Engineer: The target is a DUF370 domain-containing protein from Natranaerobius: MFVHIGDNIVLPIKEIVGIFDISVLEDKATRDFLKISEEEGFVKNNKYDNRERSFVLTGQNIYFSPITSVTLKKRIEKIYNQQDGDLFEQEEEDEIDNT

The starting antibody Fv, with heavy chain (HC) and light chain (LC) each numbered sequentially: VH: QVQLVQSGAEVKKPGSSVKVSCKASGYTFAKYNIHWVRQAPGQGLEWIGYINPLFDTSEYNQKFKDKATITADESTNTAYMELSSLRSEDTAVYYCARLDDAFHYWGQGTLVTVSS VL: DIQMTQSPSTLSASVGDRVTITCSASSSVNYLHWYQQKPGKAPKLLIYTVSNLASGVPARFSGSGSGTEFTLTISSLQPDDFATYYCHQDSGLPWTFGQGTKVEVK

A model of the two together, with the target as the first chain:
Amino acid sequence: MFVHIGDNIVLPIKEIVGIFDISVLEDKATRDFLKISEEEGFVKNNKYDNRERSFVLTGQNIYFSPITSVTLKKRIEKIYNQQDGDLFEQEEEDEIDNT
Amino acid sequence: QVQLVQSGAEVKKPGSSVKVSCKASGYTFAKYNIHWVRQAPGQGLEWIGYINPLFDTSEYNQKFKDKATITADESTNTAYMELSSLRSEDTAVYYCARLDDAFHYWGQGTLVTVSS
Amino acid sequence: DIQMTQSPSTLSASVGDRVTITCSASSSVNYLHWYQQKPGKAPKLLIYTVSNLASGVPARFSGSGSGTEFTLTISSLQPDDFATYYCHQDSGLPWTFGQGTKVEVK
């Protein structure tokens, strides 16, 4: 399952660790983390043009998105709900497992 | 309140350089790009470039690539623009501006006069 | 570069007049803004992203347009509105401004 995060970027949903609103830049620890991540080459496809509304953390990289974190989370929920129409009971069991 | 306060007017000789400062207050400095715009006497507005203070990355109008150097110091909430190899045609008011959806906040402007 | 051309360059008007200023782009733009500037002052944002009124700007100002053609309208000119007006695109680098339209007392 994949989600479109804008700027023609599509990510495997299973690789997403977190989705953060750009407002988290108010927190200094978050800014320091992003600076180090950029210096280490983990920040991909960022135009640095102030149109970023969220960033998506994966196991390998950080992707900035023009789409809000709320909208991205809704897109992912919608993808699961469309798939859940056919596989709902199986995915529900996987969530409950919490391993 | 968001404020951008620029350094004072400068009178410079041709061939010298100048560094204009833009001190920001009232918001998280790293969150917004700071742009520089100039206005020569009796002329319109020209976009020079910007700095992203979070990543310390800059972008320039190609016209100004060899003239201007834009930097920022997050520890003092200050953006800088250095103009090198000054000529009389560099005489202008130089503004800093914060980009939101557009330039919602502007500095007061810094007049740089280049004369012999 | 995306060239922004304003029309007219100078406009003579009276208090109460409806004033229309146009801005033409050499190629399509999605982000167009309008600023007012008075002598010795920094520009002031009026309209952002074609039609959104900036905070504290009187409702007599409005913006419209799409693609390559954009309009700033002042429905009833007030004494405070005699100034120079600039359009601005930030859709393509380098970002560019129109040459300005001076609105002056008739």

Analyst: Every structure and binding effect here is computed, not measured.

Engineer: Round one changes HC leucine 54 to isoleucine and phenylalanine 55 to serine, in CDR-H2. What happens?

Analyst: It is far less likely to bind, by the model, so the starting design remains the incumbent. Leu54 lay against target Leu25, Arg31 and Lys35, and Phe55 against Leu34, Glu38, Tyr48 and Phe64. No reliable pose emerges, perhaps because serine cannot cover that largely hydrophobic patch.

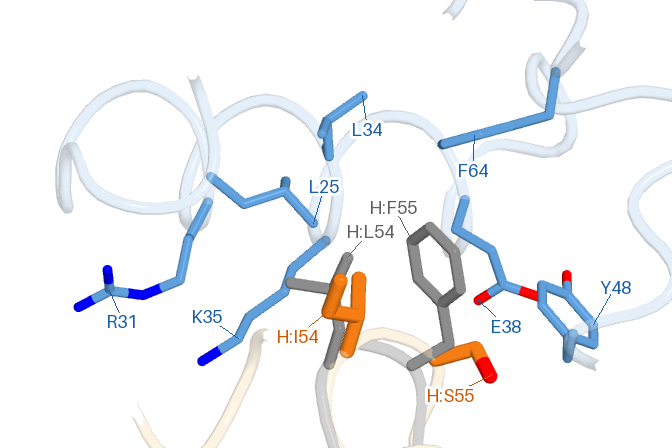
HC leucine 54 to isoleucine and phenylalanine 55 to serine, overlaid on the earlier pose near target Arg31 and Phe64, with old side chains gray, new orange and target residues blue. Here and below, any dashes link polar atoms that lie close in one sampled model; the description keeps to bonds found in a majority of the models.

Engineer: And HC lysine 31 to tyrosine, in CDR-H1, with leucine 54 to aspartate?

Analyst: Predicted binding is far worse, with no dependable pose. Tyrosine cannot keep Lys31's salt bridge to target Glu26, and aspartate puts charge where leucine packed. Either could be responsible.

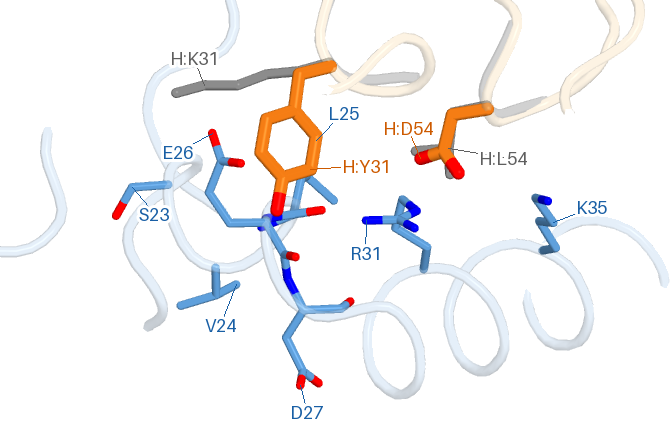
HC lysine 31 to tyrosine and leucine 54 to aspartate, overlaid on the earlier pose near target Glu26 and Arg31.

Engineer: What about HC asparagine 52 to tyrosine, with aspartate 101 to glycine in CDR-H3?

Analyst: This is expected to be a stronger binder and becomes the incumbent. Tyr52 keeps asparagine's contact with target Tyr48 and also packs against and hydrogen-bonds to Glu52. That may outweigh losing Asp101's salt bridge to target Arg53, though neither mutation is isolated.

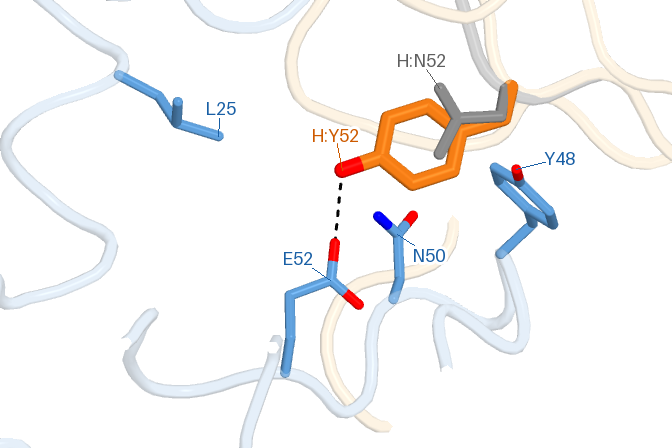
HC asparagine 52 to tyrosine, near target Tyr48 and Glu52.

Engineer: How does LC aspartate 90 to glutamine, in CDR-L3, fare?

Analyst: It is predicted to bind more weakly and is dropped. Asp90 held target Arg51 through a salt bridge and a backbone hydrogen bond. Neutral glutamine only grazes it, suggesting the charge matters.

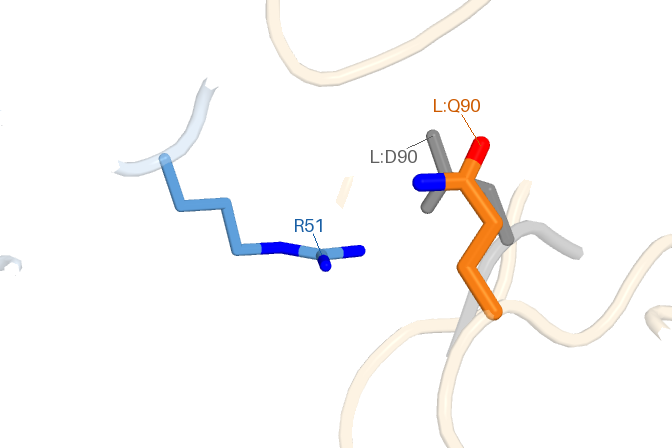
LC aspartate 90 to glutamine, near target Arg51.

Engineer: Take HC tyrosine 52 to threonine and phenylalanine 55 to tyrosine.

Analyst: Predicted binding is worse, so the incumbent stays. Thr52 keeps target Tyr48 but loses Glu52. Tyr55 loses target Leu34 and Phe64, perhaps because its hydroxyl suits those nonpolar neighbours poorly.

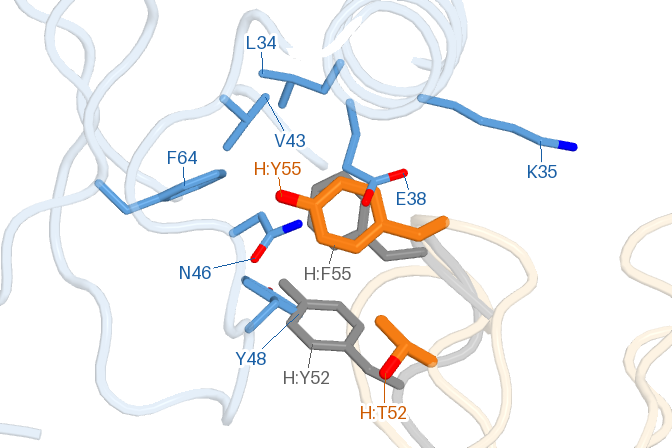
HC tyrosine 52 to threonine and phenylalanine 55 to tyrosine, near target Leu34, Tyr48 and Phe64.

Engineer: And HC asparagine 33 to aspartate, with LC aspartate 90 to serine?

Analyst: By the model, it is much less likely to bind, and no trustworthy pose forms. Asn33 hydrogen-bonded to target Tyr48's backbone and to Asn50. Aspartate's side chain cannot donate a hydrogen bond, and serine cannot make the salt bridge to target Arg51.

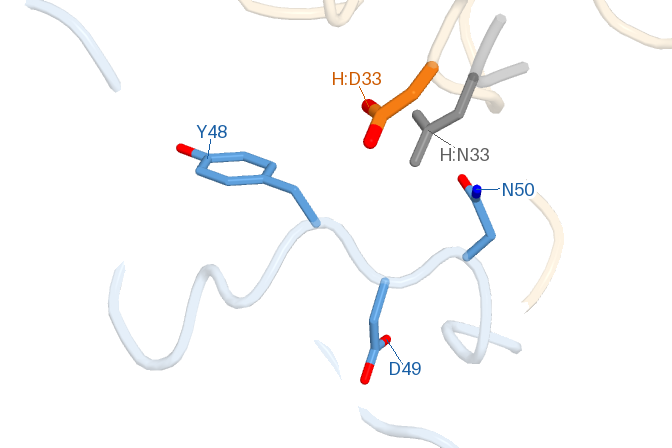
HC asparagine 33 to aspartate, near target Tyr48 and Asn50.

Engineer: What comes of HC lysine 31 to isoleucine and leucine 99 to phenylalanine?

Analyst: The pair is predicted to bind more tightly, making a new incumbent. Ile31 gives up the salt bridge but packs against target Leu25, Glu26 and Arg31. Phe99 extends leucine's contact with target Asn50 to Arg51. Broader packing plausibly compensates, even as HC Tyr52 loses its hydrogen bond to target Glu52.

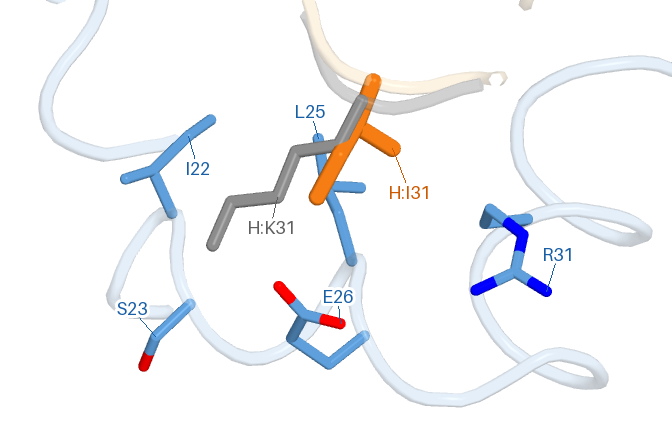
HC lysine 31 to isoleucine, near target Leu25, Glu26 and Arg31.

Engineer: Now HC alanine 30 to phenylalanine and asparagine 33 to methionine?

Analyst: Expect a much weaker binder. Where alanine hardly reached the target, Phe30 covers Leu25, Glu26 and Arg31, but HC Ile31 loses those same contacts. Met33 forfeits the hydrogen bond to target Tyr48's backbone. The added bulk seems to displace existing packing.

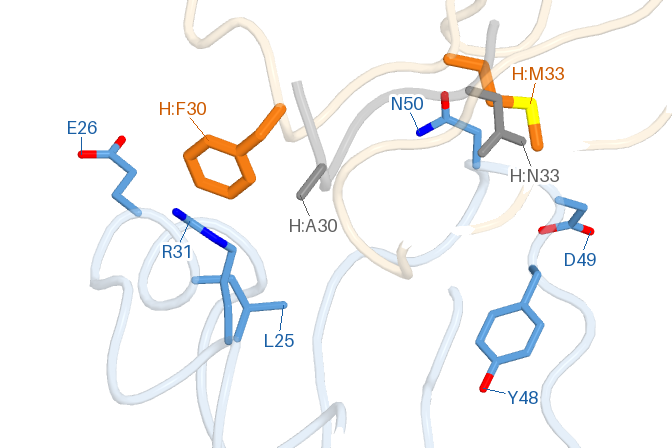
HC alanine 30 to phenylalanine and asparagine 33 to methionine, near target Leu25, Arg31 and Tyr48.

Engineer: How about HC tyrosine 32 to aspartate with phenylalanine 55 to isoleucine?

Analyst: It is predicted to bind far worse. Asp32 gains a hydrogen bond to target Asn50, which tyrosine merely brushed, but Ile55 loses target Leu34 and Phe64. Hydrophobicity without the ring's reach may be insufficient.

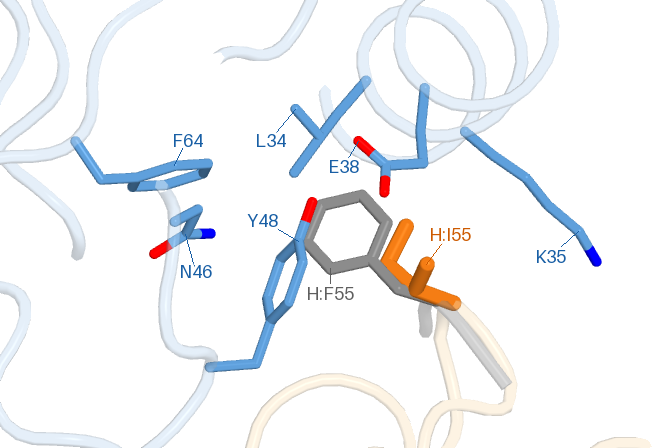
HC phenylalanine 55 to isoleucine, near target Leu34 and Phe64.

Engineer: And HC phenylalanine 55 to tyrosine with phenylalanine 99 to serine?

Analyst: This is expected to be a weaker binder than the incumbent. Tyr55 again misses target Leu34 and Phe64, while little Ser99 gives up the ring's packing against target Asn50 and Arg51.

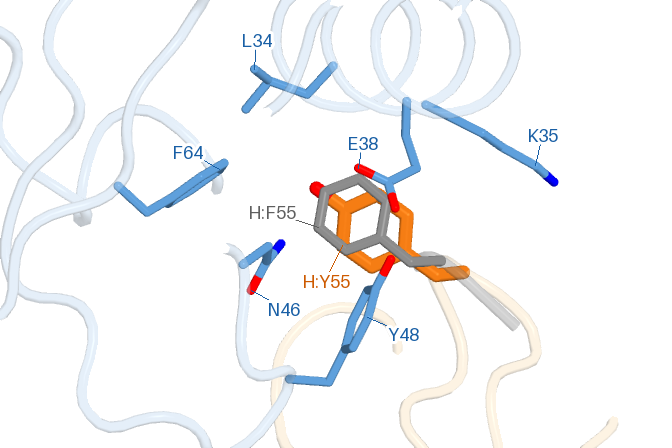
HC phenylalanine 55 to tyrosine, near target Leu34, Glu38 and Phe64.

Engineer: What if HC phenylalanine 55 to tyrosine comes with threonine 28 to tyrosine?

Analyst: Binding is predicted to be far weaker. Tyr28 rests against target Glu26 without threonine's hydrogen bond, and Tyr55 shows the same losses. The salt bridge from HC framework Glu74 to target Lys35 also disappears.

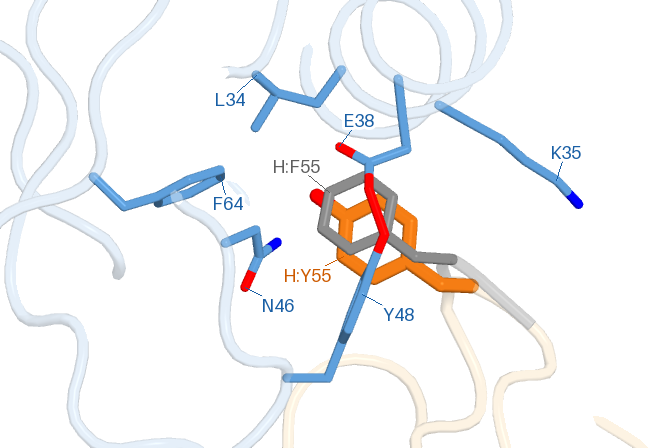
HC phenylalanine 55 to tyrosine, near target Leu34, Lys35 and Phe64.

Engineer: What does HC tyrosine 52 to phenylalanine do alone?

Analyst: It is predicted to bind better and becomes the incumbent. Both rings pack against target Tyr48, and the hydroxyl had already lost its target partner. Nearby, HC Phe55 trades target Tyr48 for Val43 and Asn46, and HC Thr57 hydrogen-bonds to Asn46's backbone. Removing the hydroxyl may let the loop settle differently.

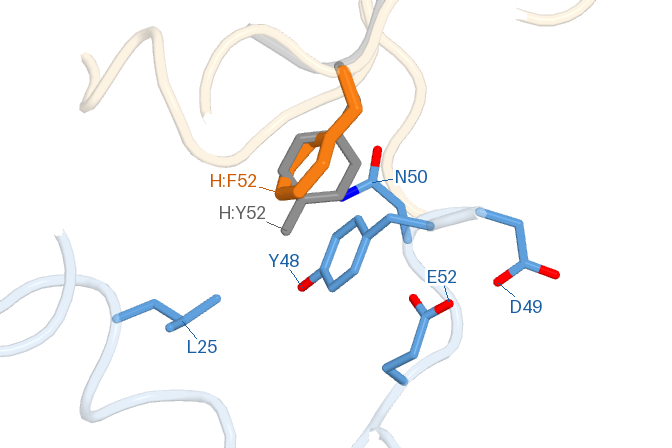
HC tyrosine 52 to phenylalanine, near target Tyr48 and Glu52.

Engineer: And HC tyrosine 32 to arginine with phenylalanine 52 to leucine?

Analyst: The model makes it less likely to bind. Position 32 stays peripheral and Leu52 still meets target Tyr48, but HC Thr57 loses its hydrogen bond and HC Glu59 its salt bridge to target Lys47. The ring may help position that loop.

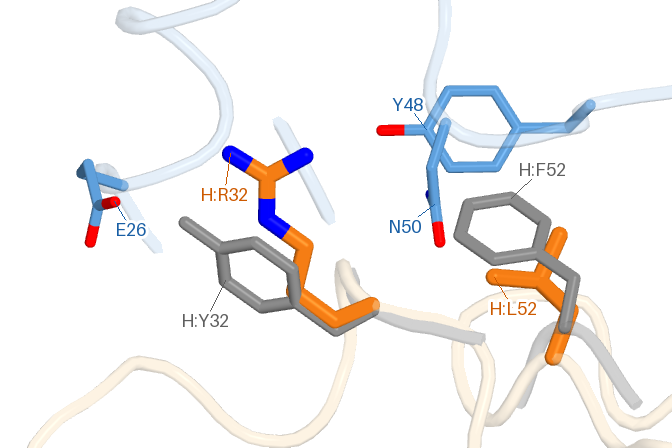
HC tyrosine 32 to arginine and phenylalanine 52 to leucine, near target Tyr48 and Asn50.

Engineer: What about HC threonine 57 to arginine?

Analyst: It is predicted to bind worse. Arg57 keeps threonine's contacts with target Asn46 and adds a hydrogen bond, yet HC Phe55 loses Asn46 and HC Glu59 loses target Lys47. A long, positive side chain may disturb that charge pair.

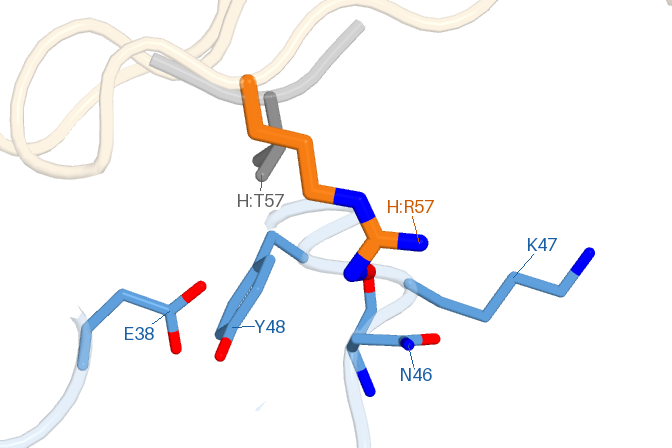
HC threonine 57 to arginine, near target Asn46 and Lys47.

Engineer: And HC tyrosine 32 to phenylalanine with leucine 54 to glycine?

Analyst: It is expected to be a far weaker binder. Phe32 remains marginal, while Gly54 scarcely reaches target Arg31, where leucine packed. HC Thr28 and Ile31 lose Arg31 too, suggesting leucine supports that cluster.

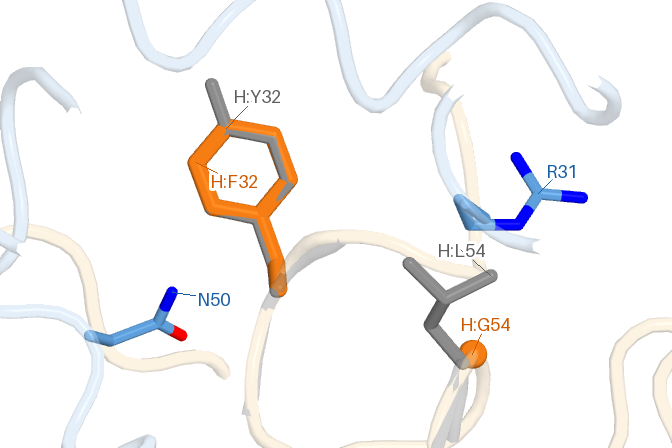
HC tyrosine 32 to phenylalanine and leucine 54 to glycine, near target Arg31 and Asn50, with the old binder overlaid on the new pose.

Engineer: Which design comes out best?

Analyst: Round twelve's, carrying HC Ile31, Phe52, Phe99 and Gly101. It is predicted to bind far better than the start, with a confidently modelled interface: VH: QVQLVQSGAEVKKPGSSVKVSCKASGYTFAIYNIHWVRQAPGQGLEWIGYIFPLFDTSEYNQKFKDKATITADESTNTAYMELSSLRSEDTAVYYCARFDGAFHYWGQGTLVTVSS VL: DIQMTQSPSTLSASVGDRVTITCSASSSVNYLHWYQQKPGKAPKLLIYTVSNLASGVPARFSGSGSGTEFTLTISSLQPDDFATYYCHQDSGLPWTFGQGTKVEVK

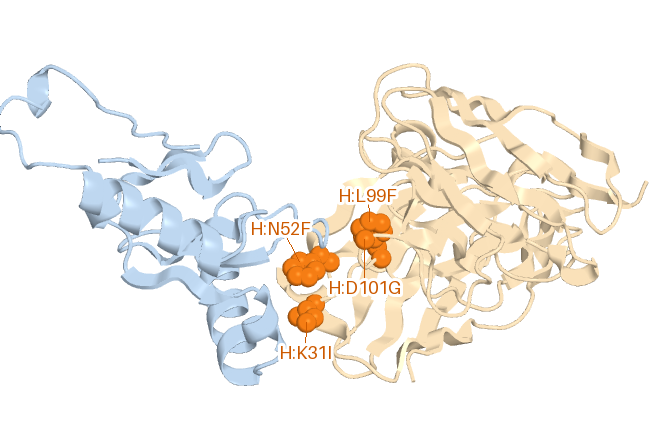
The final complex, with the target pale blue, the binder pale orange and changed side chains as orange spheres.

Engineer: So what does this target want?

Analyst: The predictions favor nonpolar packing: HC Phe55 against target Leu34, Val43 and Phe64, HC Phe52 against target Tyr48, HC Ile31 and Leu54 around target Arg31, and HC Phe99 against target Asn50 and Arg51. They favor compact hydrogen-bonding residues at HC 28, 33 and 57, facing target Glu26, Tyr48 and Asn46 respectively. Acidic LC Asp90, HC Glu59 and HC Glu74 pair with target Arg51, Lys47 and Lys35.

Single mutations argue against neutralizing LC 90, arginine at HC 57 and a hydroxyl on the HC 52 ring. Paired mutations, less conclusively, argue against replacing HC Thr28, Asn33, Leu54 or Phe55, enlarging HC 30 or shrinking HC 99.